# Recognizing a mixed polar and greasy surface on a DUF1871 family protein

The site on this DUF1871 family protein from Novosphingobium poses a problem of mixed chemistry. Across its helices and loops, acidic side chains and arginines lie among hydrophobic groups and exposed backbone. A partner must cover the greasy parts while compensating the polar ones for the water they lose.

Target sequence: MIQIVLHWAWDPIGVRGIENAADEYDMYAPQVLKLLEADAPTDEIATYLTRVVRDRIELPSNPDRDHDVAAMLRQLYAIDR

Starting antibody Fv: VH: QVQLVQSGAEVKKPGASVKVSCRASGYTFTNQLIHWVRQAPGQGLEWMGWSYTNNGRANYTQKFQGRVTLTTDTSINTAYMELSRLRPDDTAVYYCARNMKVGRRSYFFDPWGQGTLVTVSS VL: QSVLTQPPSASGSPGQSVTISCTGTSNDPDILNYISWYQHHPGKAPKLMIYEVSKRPSGVPDRFSGSKSGNTASLTVSGLQAEDEADYYCNSILHLGRIVFGGGTKLTVL

In silico complex, binder last:
């Protein structure tokens, strides 16, 4: 679930739908899962996503996207429980 | 033989546009990324962006956002780079390169095109 | 911002070995894990010599080797030959949105 959301909904690089790049963000899923398991608020998950974009991907931030994706992750995680 | 063959050298005036072609042969063109890299005189290699052959999705560095357009035509296995509002400091050799991937994160370029010299002068 | 730094030049005599360094300056710990090296003779297409730090593609002589230690990757050319005179670039693709090249090293064969 997390990997799909990162690829299709988050996608700061613009690789959605590229078969050989479907795993581009998989390395960030474990920390997202850790935050979800800890019941972290949306703002905390969004801050992590924004830090990844700034520090690891080295692209300009998009806080509105990151917040919307974080909220989506929390909603989907709550349903799956 | 896997090849990328680029169009010939171009001379342009400031403010014009240039469109460089990159024709692929010897491999399956679809589902591939084509990168564009340039080298100005006396400078190193500078990455510009990539395009995806299946749907023309592209990514550009911020330096070139708004001036570069990367497209593909799968019917003739060709990628294109168009750079608009040319300036003298856009004078460079422009290369296309095929993206290769081994494993999860090992990306590299193989092969490269032979390069296209674009000269921008008054 | 991630940077790869190379010496601007290197030289050696025929038959000797030369090592070209590529030093990573980055907050990204992975910048050197996926280093590739390209040989570029002016007027020709760049050629892949090494990928994934130390792997050699088919058709590249085994006198070209790659390694890394700490924050420095190295390309070693042994048995130096006249045709090895070229520019050499290290490259790291951190993500498909962030491609970093070293500044290049001009290798001269004396």
């Amino acid at each position: 679930m997390i990997q799909i959301v990162l690829h299709w909904a988050w996608d700061p690089i613009g690789v959605r739908g590229i078969e050989n790049a479907a795993d581009e963000y998989d390395m960030y899923a474990p920390q997202v899962l850790k935050l979800l398991e800890a019941d972290a608020p949306t703002d905390e998950i969004a801050t992590y996503l924004t830090r990844v974009v700034r520090d690891r991907i080295e692209l300009p931030s998009n806080p509105d996207r990151d917040h919307d994706v974080a909220a989506m992750l929390r909603q989907l995680y709550a349903i799956d429980r | 033989q896997v090849q990328l063959v680029q169009s010939g050298a171009e001379v342009k005036k400031p403010g014009a546009s240039v469109k460089v072609s990159c024709r692929a042969s010897g491999y399956t063109f679809t589902n591939q990324l084509i990168h564009w890299v340039r080298q100005a005189p006396g400078q190193g290699l500078e990455w510009m962006g990539w395009s995806y052959t299946n749907n023309g999705r592209a990514n550009y560095t911020q330096k070139f956002q708004g001036r570069v357009t990367l497209t593909t035509d799968t019917s003739i296995n060709t990628a294109y780079m168009e750079l608009s509002r040319l300036r003298p400091d856009d004078t460079a050799v422009y290369y296309c390169a095929r993206n290769m991937k081994v494993g999860r994160r090992s990306y590299f370029f193989d092969p490269w095109g032979q390069g296209t010299l674009v000269t921008v002068s008054s | 911002q991630s940077v790869l730094t190379q010496p601007p030049s290197a030289s050696g005599s025929p038959g000797q070995s030369v090592t070209i360094s590529c030093t990573g300056t980055s907050n990204d710990p992975d910048i050197l894990n996926y280093i590739s090296w390209y040989q570029h003779h002016p007027g020709k297409a760049p050629k892949l010599m090494i990928y994934e730090v130390s792997k050699r593609p088919s058709g590249v002589p085994d006198r070209f080797s790659g390694s890394k230690s700490g924050n420095t990757a190295s390309l070693t050319v042994s048995g130096l030959q006249a045709e090895d005179e070229a520019d050499y670039y290290c490259n790291s693709i951190l993500h498909l949105g962030r491609i970093v090249f070293g500044g290049g090293t001009k290798l001269t064969v004396l």

Every structure and outcome described here is computed rather than measured. Binder residues carry the label VH or VL and are numbered sequentially along each chain. Each design mutates the incumbent, the best design so far, and is compared with it.

## 1. VL Leu94His/His95Trp

The binder is changed by VL Leu94His/His95Trp, and what follows is a predicted impairment of binding. VL His95 lies against target Ile13, Met27, Tyr28 and Ile57 and hydrogen-bonds to target Glu24 and Tyr28. Tryptophan keeps the packing but loses those bonds, and both new side chains bond to the backbone of target Arg56. The site may prefer histidine's compact polar ring, although neither mutation is tested alone.

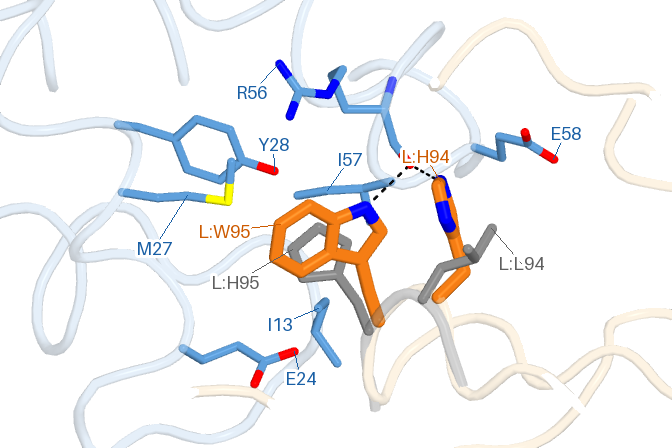
VL Leu94His/His95Trp near target Glu24, Tyr28 and Arg56, with old side chains gray, new ones orange and target residues blue. Each close-up shows one of several predicted models, with close polar atoms joined by dashes; the discussion ignores those that don't recur across predictions.

## 2. VH Asn59Asp

As a variant of the incumbent, VH Asn59Asp is predicted to be a weaker binder. The asparagine in CDR-H2 hydrogen-bonds to the backbone of target Ile13, whereas aspartate only grazes that residue. The salt bridge from VL Asp30 to target Arg56 also disappears. An uncompensated charge at the interface is a plausible cost.

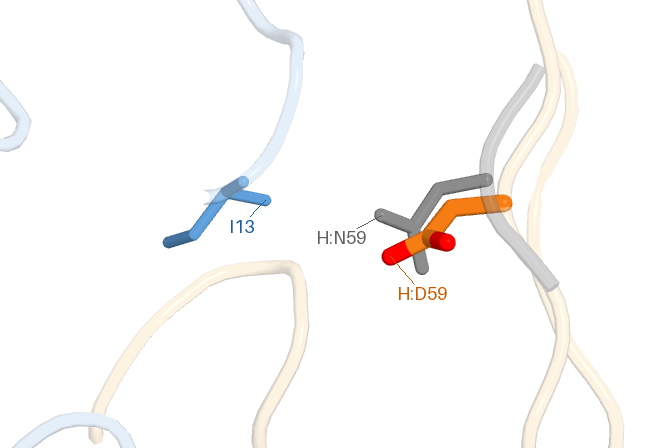
VH Asn59Asp beside target Ile13.

## 3. VL Leu96Asp

With VL Leu96Asp, the modelled binder holds the target far less well. The CDR-L3 leucine rests against target Val15 and Glu24, and its backbone bonds to that glutamate. The variant has no reliable pose, so its contacts are unknown. Replacing a hydrocarbon with a carboxylate beside another carboxylate probably brings both repulsion and a desolvation penalty.

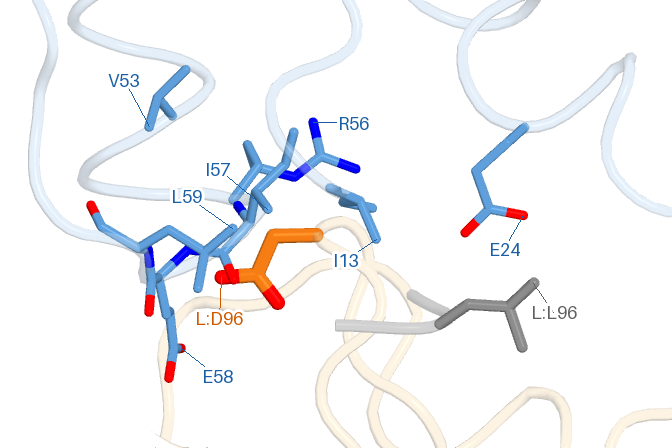
VL Leu96Asp laid onto the earlier design's pose, near target Ile13, Glu24 and Ile57.

## 4. VH Asn31His/Asn59Val

If VH Asn31His/Asn59Val is engineered in, the target is expected to find an essentially unchanged partner, and the incumbent stays. The asparagines' hydrogen bonds, to target Glu19 and the backbone of target Ile13 respectively, give way to glancing contacts. Neither bond seems indispensable, which suggests that aspartate's charge at VH 59 matters more than the bond it forfeits.

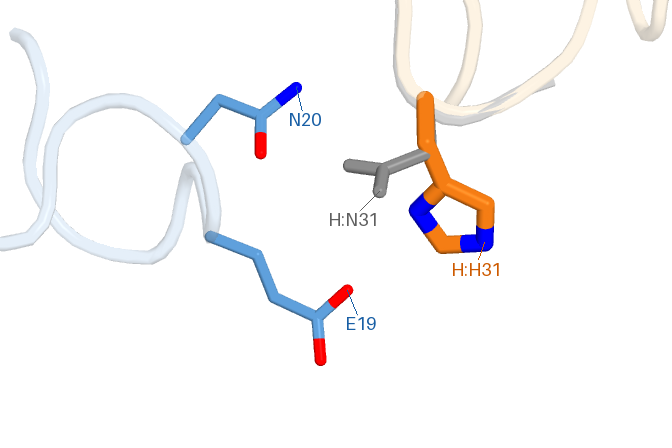
VH Asn31His beside target Glu19 and Asn20.

## 5. VH Arg104Pro

As long as VH Arg104Pro is included, the binder is predicted to outbind the incumbent, so this mutation is carried forward. The arginine only brushes target Asp23 and Asp26, and proline only brushes the former. No new contact explains the gain. Proline restricts backbone rotation and may hold CDR-H3 in a suitable shape.

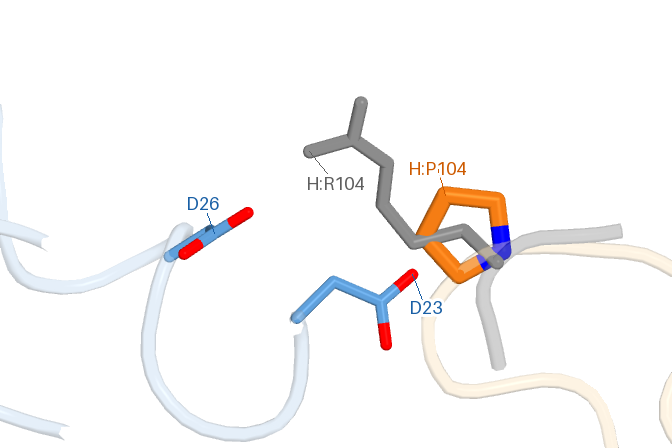
VH Arg104Pro near target Asp23 and Asp26.

## 6. VH Tyr52Gln/Asn59Gly

Upon VH Tyr52Gln/Asn59Gly, the complex is predicted to form far less readily. Glutamine still meets target Ile18, but without tyrosine's broad aromatic face. Glycine loses the bond to the backbone of target Ile13 and keeps no stable contact. Poorer cover of the isoleucines and a more flexible CDR-H2 could both contribute.

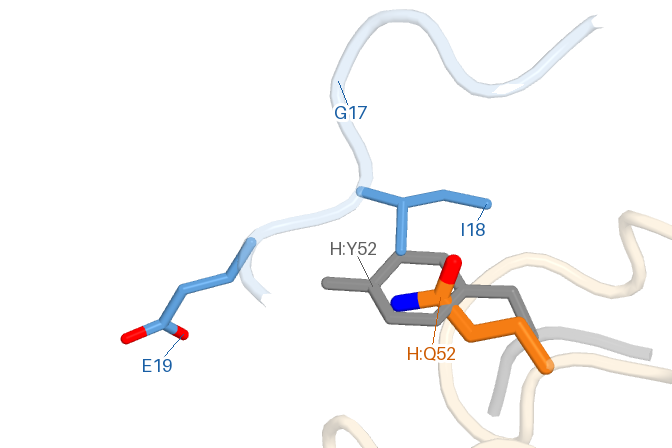
VH Tyr52Gln beside target Gly17, Ile18 and Glu19.

## 7. VH Tyr107Asn

The binder is changed by VH Tyr107Asn, with no net effect on predicted binding, and the mutation is not kept. Tyrosine leans on target Glu24 and hydrogen-bonds to it, while the shorter asparagine makes no lasting contact. The bond may be worth little because VL His95 and Leu96 already engage that glutamate.

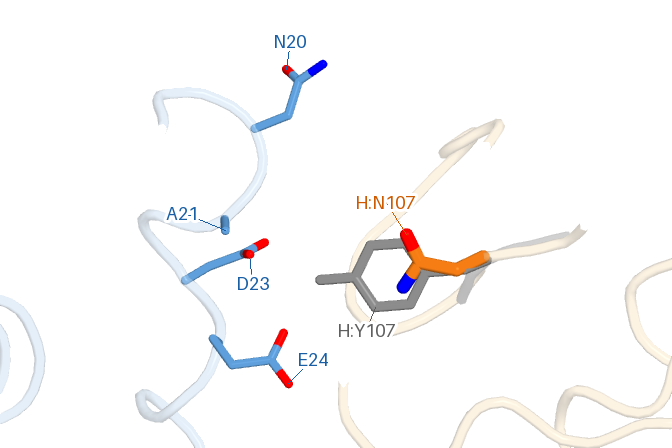
VH Tyr107Asn near target Asn20, Asp23 and Glu24.

## 8. VH Pro104Phe

The VH Pro104Phe variant is computed to bind more weakly than the incumbent. Phenylalanine touches more of the target than proline does, lying against Asp23, Asp26 and Met27, while VH Leu33 loses contact with target Ile18. The added surface apparently does not repay losing proline's constraint or shielding carboxylates from water.

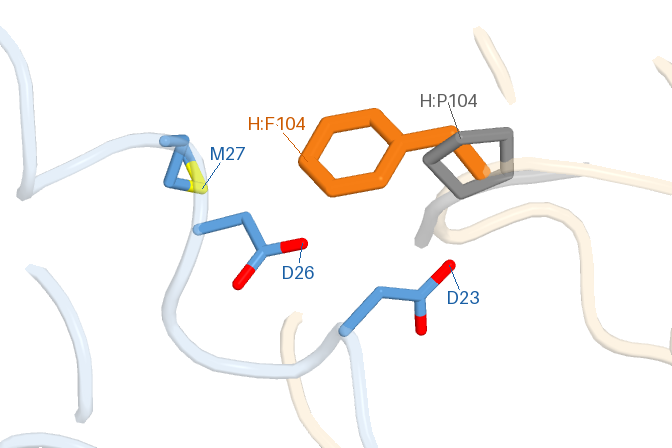
VH Pro104Phe against target Asp23, Asp26 and Met27.

## 9. VH Lys101His/VL Asn27Arg

VH Lys101His/VL Asn27Arg makes predicted binding much worse. Histidine preserves lysine's packing and backbone bond at target Asn20, but reduces the salt bridge with target Asp23 to a hydrogen bond. The arginine gains a salt bridge to target Asp55, while VL Ser2 loses its bonds to target Glu58. The new ion pair seems a poor trade, though the mutations' separate effects are unknown.

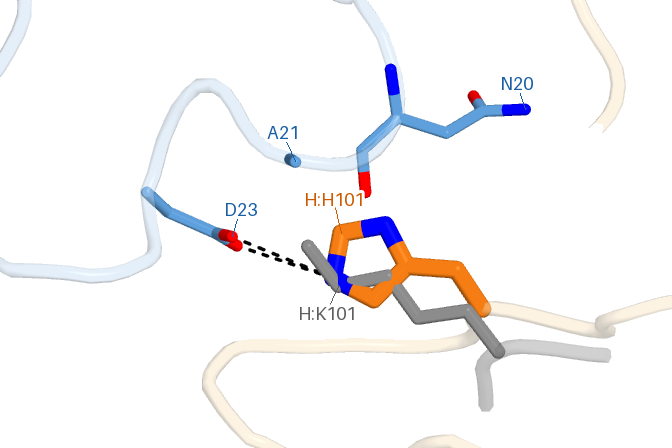
VH Lys101His beside target Asn20, Ala21 and Asp23.

## 10. VH Lys101Tyr/Arg105Val

If VH Lys101Tyr/Arg105Val is introduced, the target is expected to find a far looser partner. The lysine's charge pairing with target Asp23 is removed, along with the long arginine side chain that rests on target Met27. The variant cannot be placed with confidence. Both designs lacking VH Lys101 fare badly, which suggests a need for its charge, but each includes another mutation.

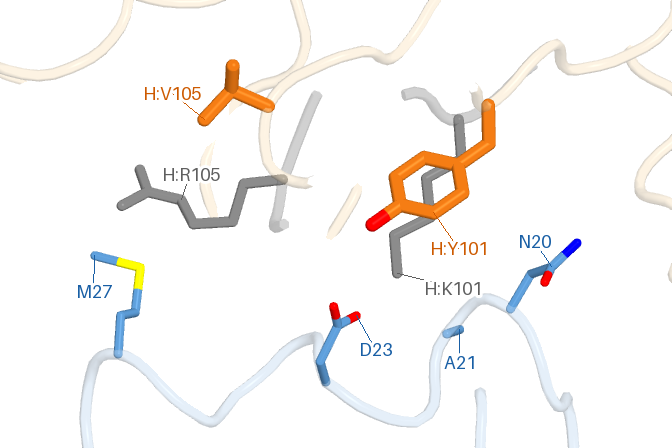
VH Lys101Tyr/Arg105Val laid onto the earlier design's pose, near target Asn20, Asp23 and Met27.

## 11. VH Tyr52Trp/VL Asn27Arg

With VH Tyr52Trp/VL Asn27Arg included, the binder is predicted to underperform the incumbent. Tryptophan extends the contact from target Ile18 to Asn20, but VH Leu33 loses touch with that isoleucine. The arginine again pairs with target Asp55 and here also approaches the like charge of target Arg54. Either the bulkier ring or the repulsion could be responsible.

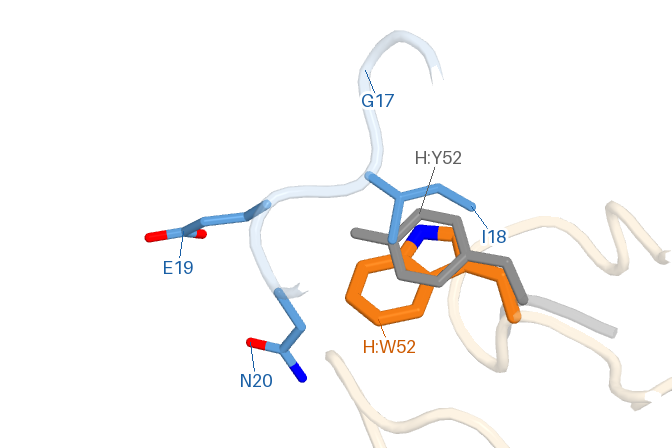
VH Tyr52Trp beside target Ile18, Glu19 and Asn20.

## 12. VL Asp28Gln/Arg98Tyr

Upon VL Asp28Gln/Arg98Tyr, the modelled complex forms less readily. The salt bridges from VL Asp28 to target Arg56 and from VL Arg98 to target Glu58 both vanish. Glutamine bonds instead to target Glu58 and the backbone of target Asp55 and Arg56, and tyrosine simply lies against the glutamate. These neutral contacts appear not to make up for the combined loss.

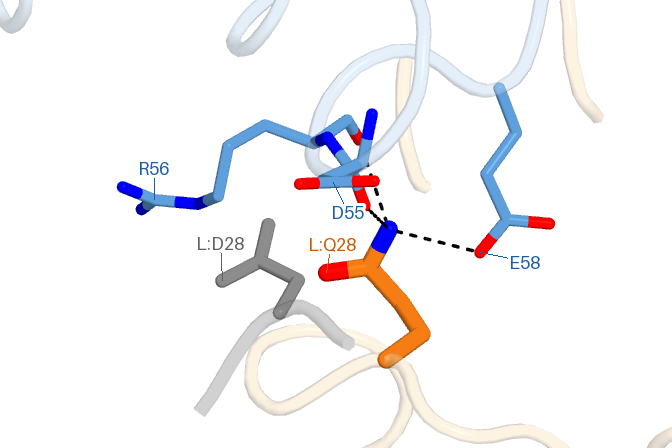
VL Asp28Gln among target Asp55, Arg56 and Glu58.

## 13. VH Tyr52His/VL Ser26Ile

The binder is changed by VH Tyr52His/VL Ser26Ile, and severe impairment is predicted. Histidine keeps contact with target Ile18 through a smaller, more polar ring. Serine skims target Glu58, whereas isoleucine finds no steady partner. Nearby, VL Asp28 loses its bridge to target Arg56 and sits close to target Glu58. That exchange of attraction for repulsion may contribute.

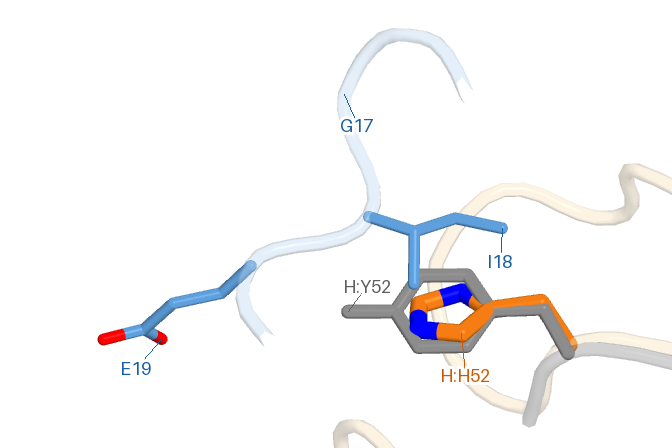
VH Tyr52His beside target Gly17, Ile18 and Glu19.

## 14. VL Gly97Ala/Arg98Asn

As a variant of the incumbent, VL Gly97Ala/Arg98Asn is a stronger binder in the prediction, and both mutations are carried forward. Glycine hardly reaches target Ile13 and Leu59, while alanine's methyl group settles against both. Asparagine exchanges the salt bridge with target Glu58 for a bond to its backbone. That bridge is therefore dispensable in this setting, although the gain cannot be assigned to either mutation alone.

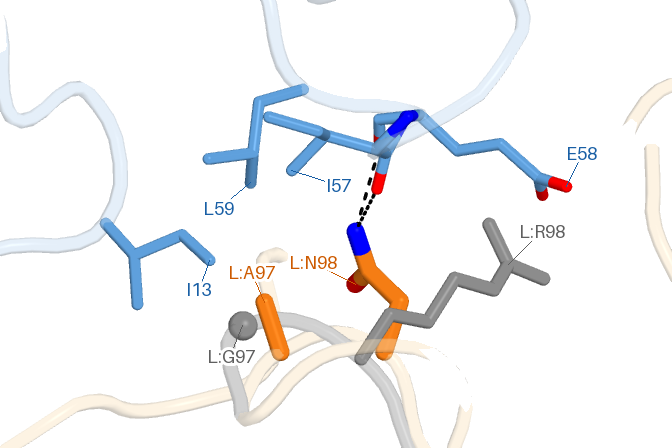
VL Gly97Ala/Arg98Asn near target Ile13, Glu58 and Leu59.

## 15. VH Pro104Leu/VL Ser26Lys

VH Pro104Leu/VL Ser26Lys gives a design expected to bind the target less well. Leucine, like proline, only skims target Asp23. Lysine adds a salt bridge to target Glu58 and a bond to the backbone of target Asp55, but VL Asn27 and Asp28 lose their packing on target Asp55 and Arg56. The result fits a conformational role for proline, though disturbance of CDR-L1 could also explain it.

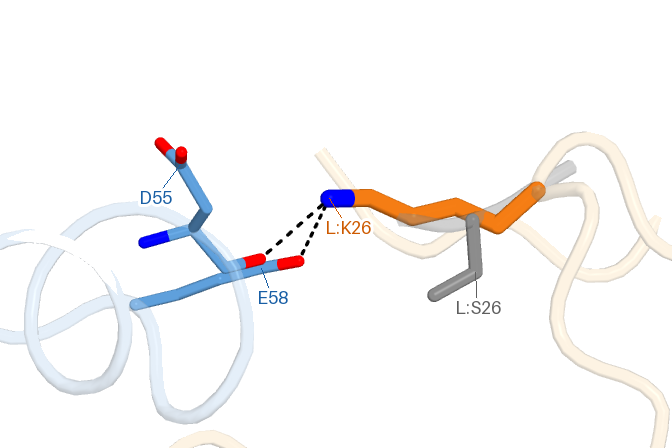
VL Ser26Lys beside target Asp55 and Glu58.

## 16. VH Arg57Phe/VL Ala97Tyr

If VH Arg57Phe/VL Ala97Tyr is engineered in, the predicted partnership is far looser. Phenylalanine cannot make arginine's hydrogen bond to the backbone of target Arg16. Tyrosine meets the same target Ile13 and Leu59 as alanine, but VL Asn98 loses its bond to the backbone of target Glu58. The large ring may crowd CDR-L3, an effect inseparable here from the VH mutation.

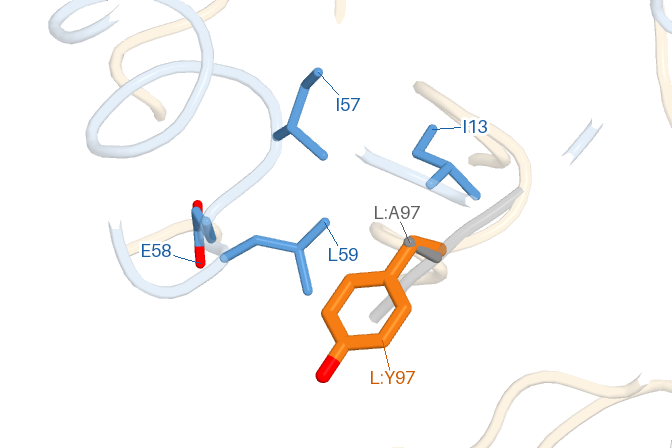
VL Ala97Tyr among target Ile13, Ile57, Glu58 and Leu59.

## What the target asks of a binder

The best design overall is design 14, which combines VH Arg104Pro with VL Gly97Ala/Arg98Asn. It is predicted to bind far better than the starting Fv, with moderate confidence in the modelled interface.

Final sequence: VH: QVQLVQSGAEVKKPGASVKVSCRASGYTFTNQLIHWVRQAPGQGLEWMGWSYTNNGRANYTQKFQGRVTLTTDTSINTAYMELSRLRPDDTAVYYCARNMKVGPRSYFFDPWGQGTLVTVSS VL: QSVLTQPPSASGSPGQSVTISCTGTSNDPDILNYISWYQHHPGKAPKLMIYEVSKRPSGVPDRFSGSKSGNTASLTVSGLQAEDEADYYCNSILHLANIVFGGGTKLTVL

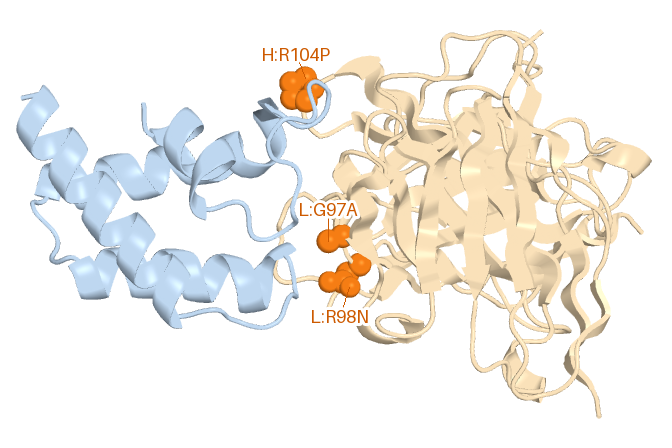
The final complex, with the target pale blue, the binder pale orange and side chains that differ from the start as orange spheres.

In CDR-L3, the predictions favor a compact hydrogen-bonding ring at VL 95 for target Glu24 and Tyr28, and a nonpolar side chain at VL 96. They also favor alanine at VL 97, against target Ile13 and Leu59, paired with asparagine at VL 98. In VH, they favor Trp50 and Tyr52 over target Ile18, Arg57 bonded to the target backbone, and proline at 104. The charge pairs that appear worth keeping join VH Lys101 to target Asp23 and VL Asp28 to target Arg56. Many of these preferences are inferred from paired mutations or retained contacts, while VH 31 and 107 seem tolerant of change.

The predictions disfavor acids at VL 96 and VH 59, and phenylalanine at VH 104. Designs with large aromatics at VL 95 or 97, or new positive charges in CDR-L1, also fare worse. On this surface, extra contact or an extra salt bridge is no guarantee of tighter predicted binding.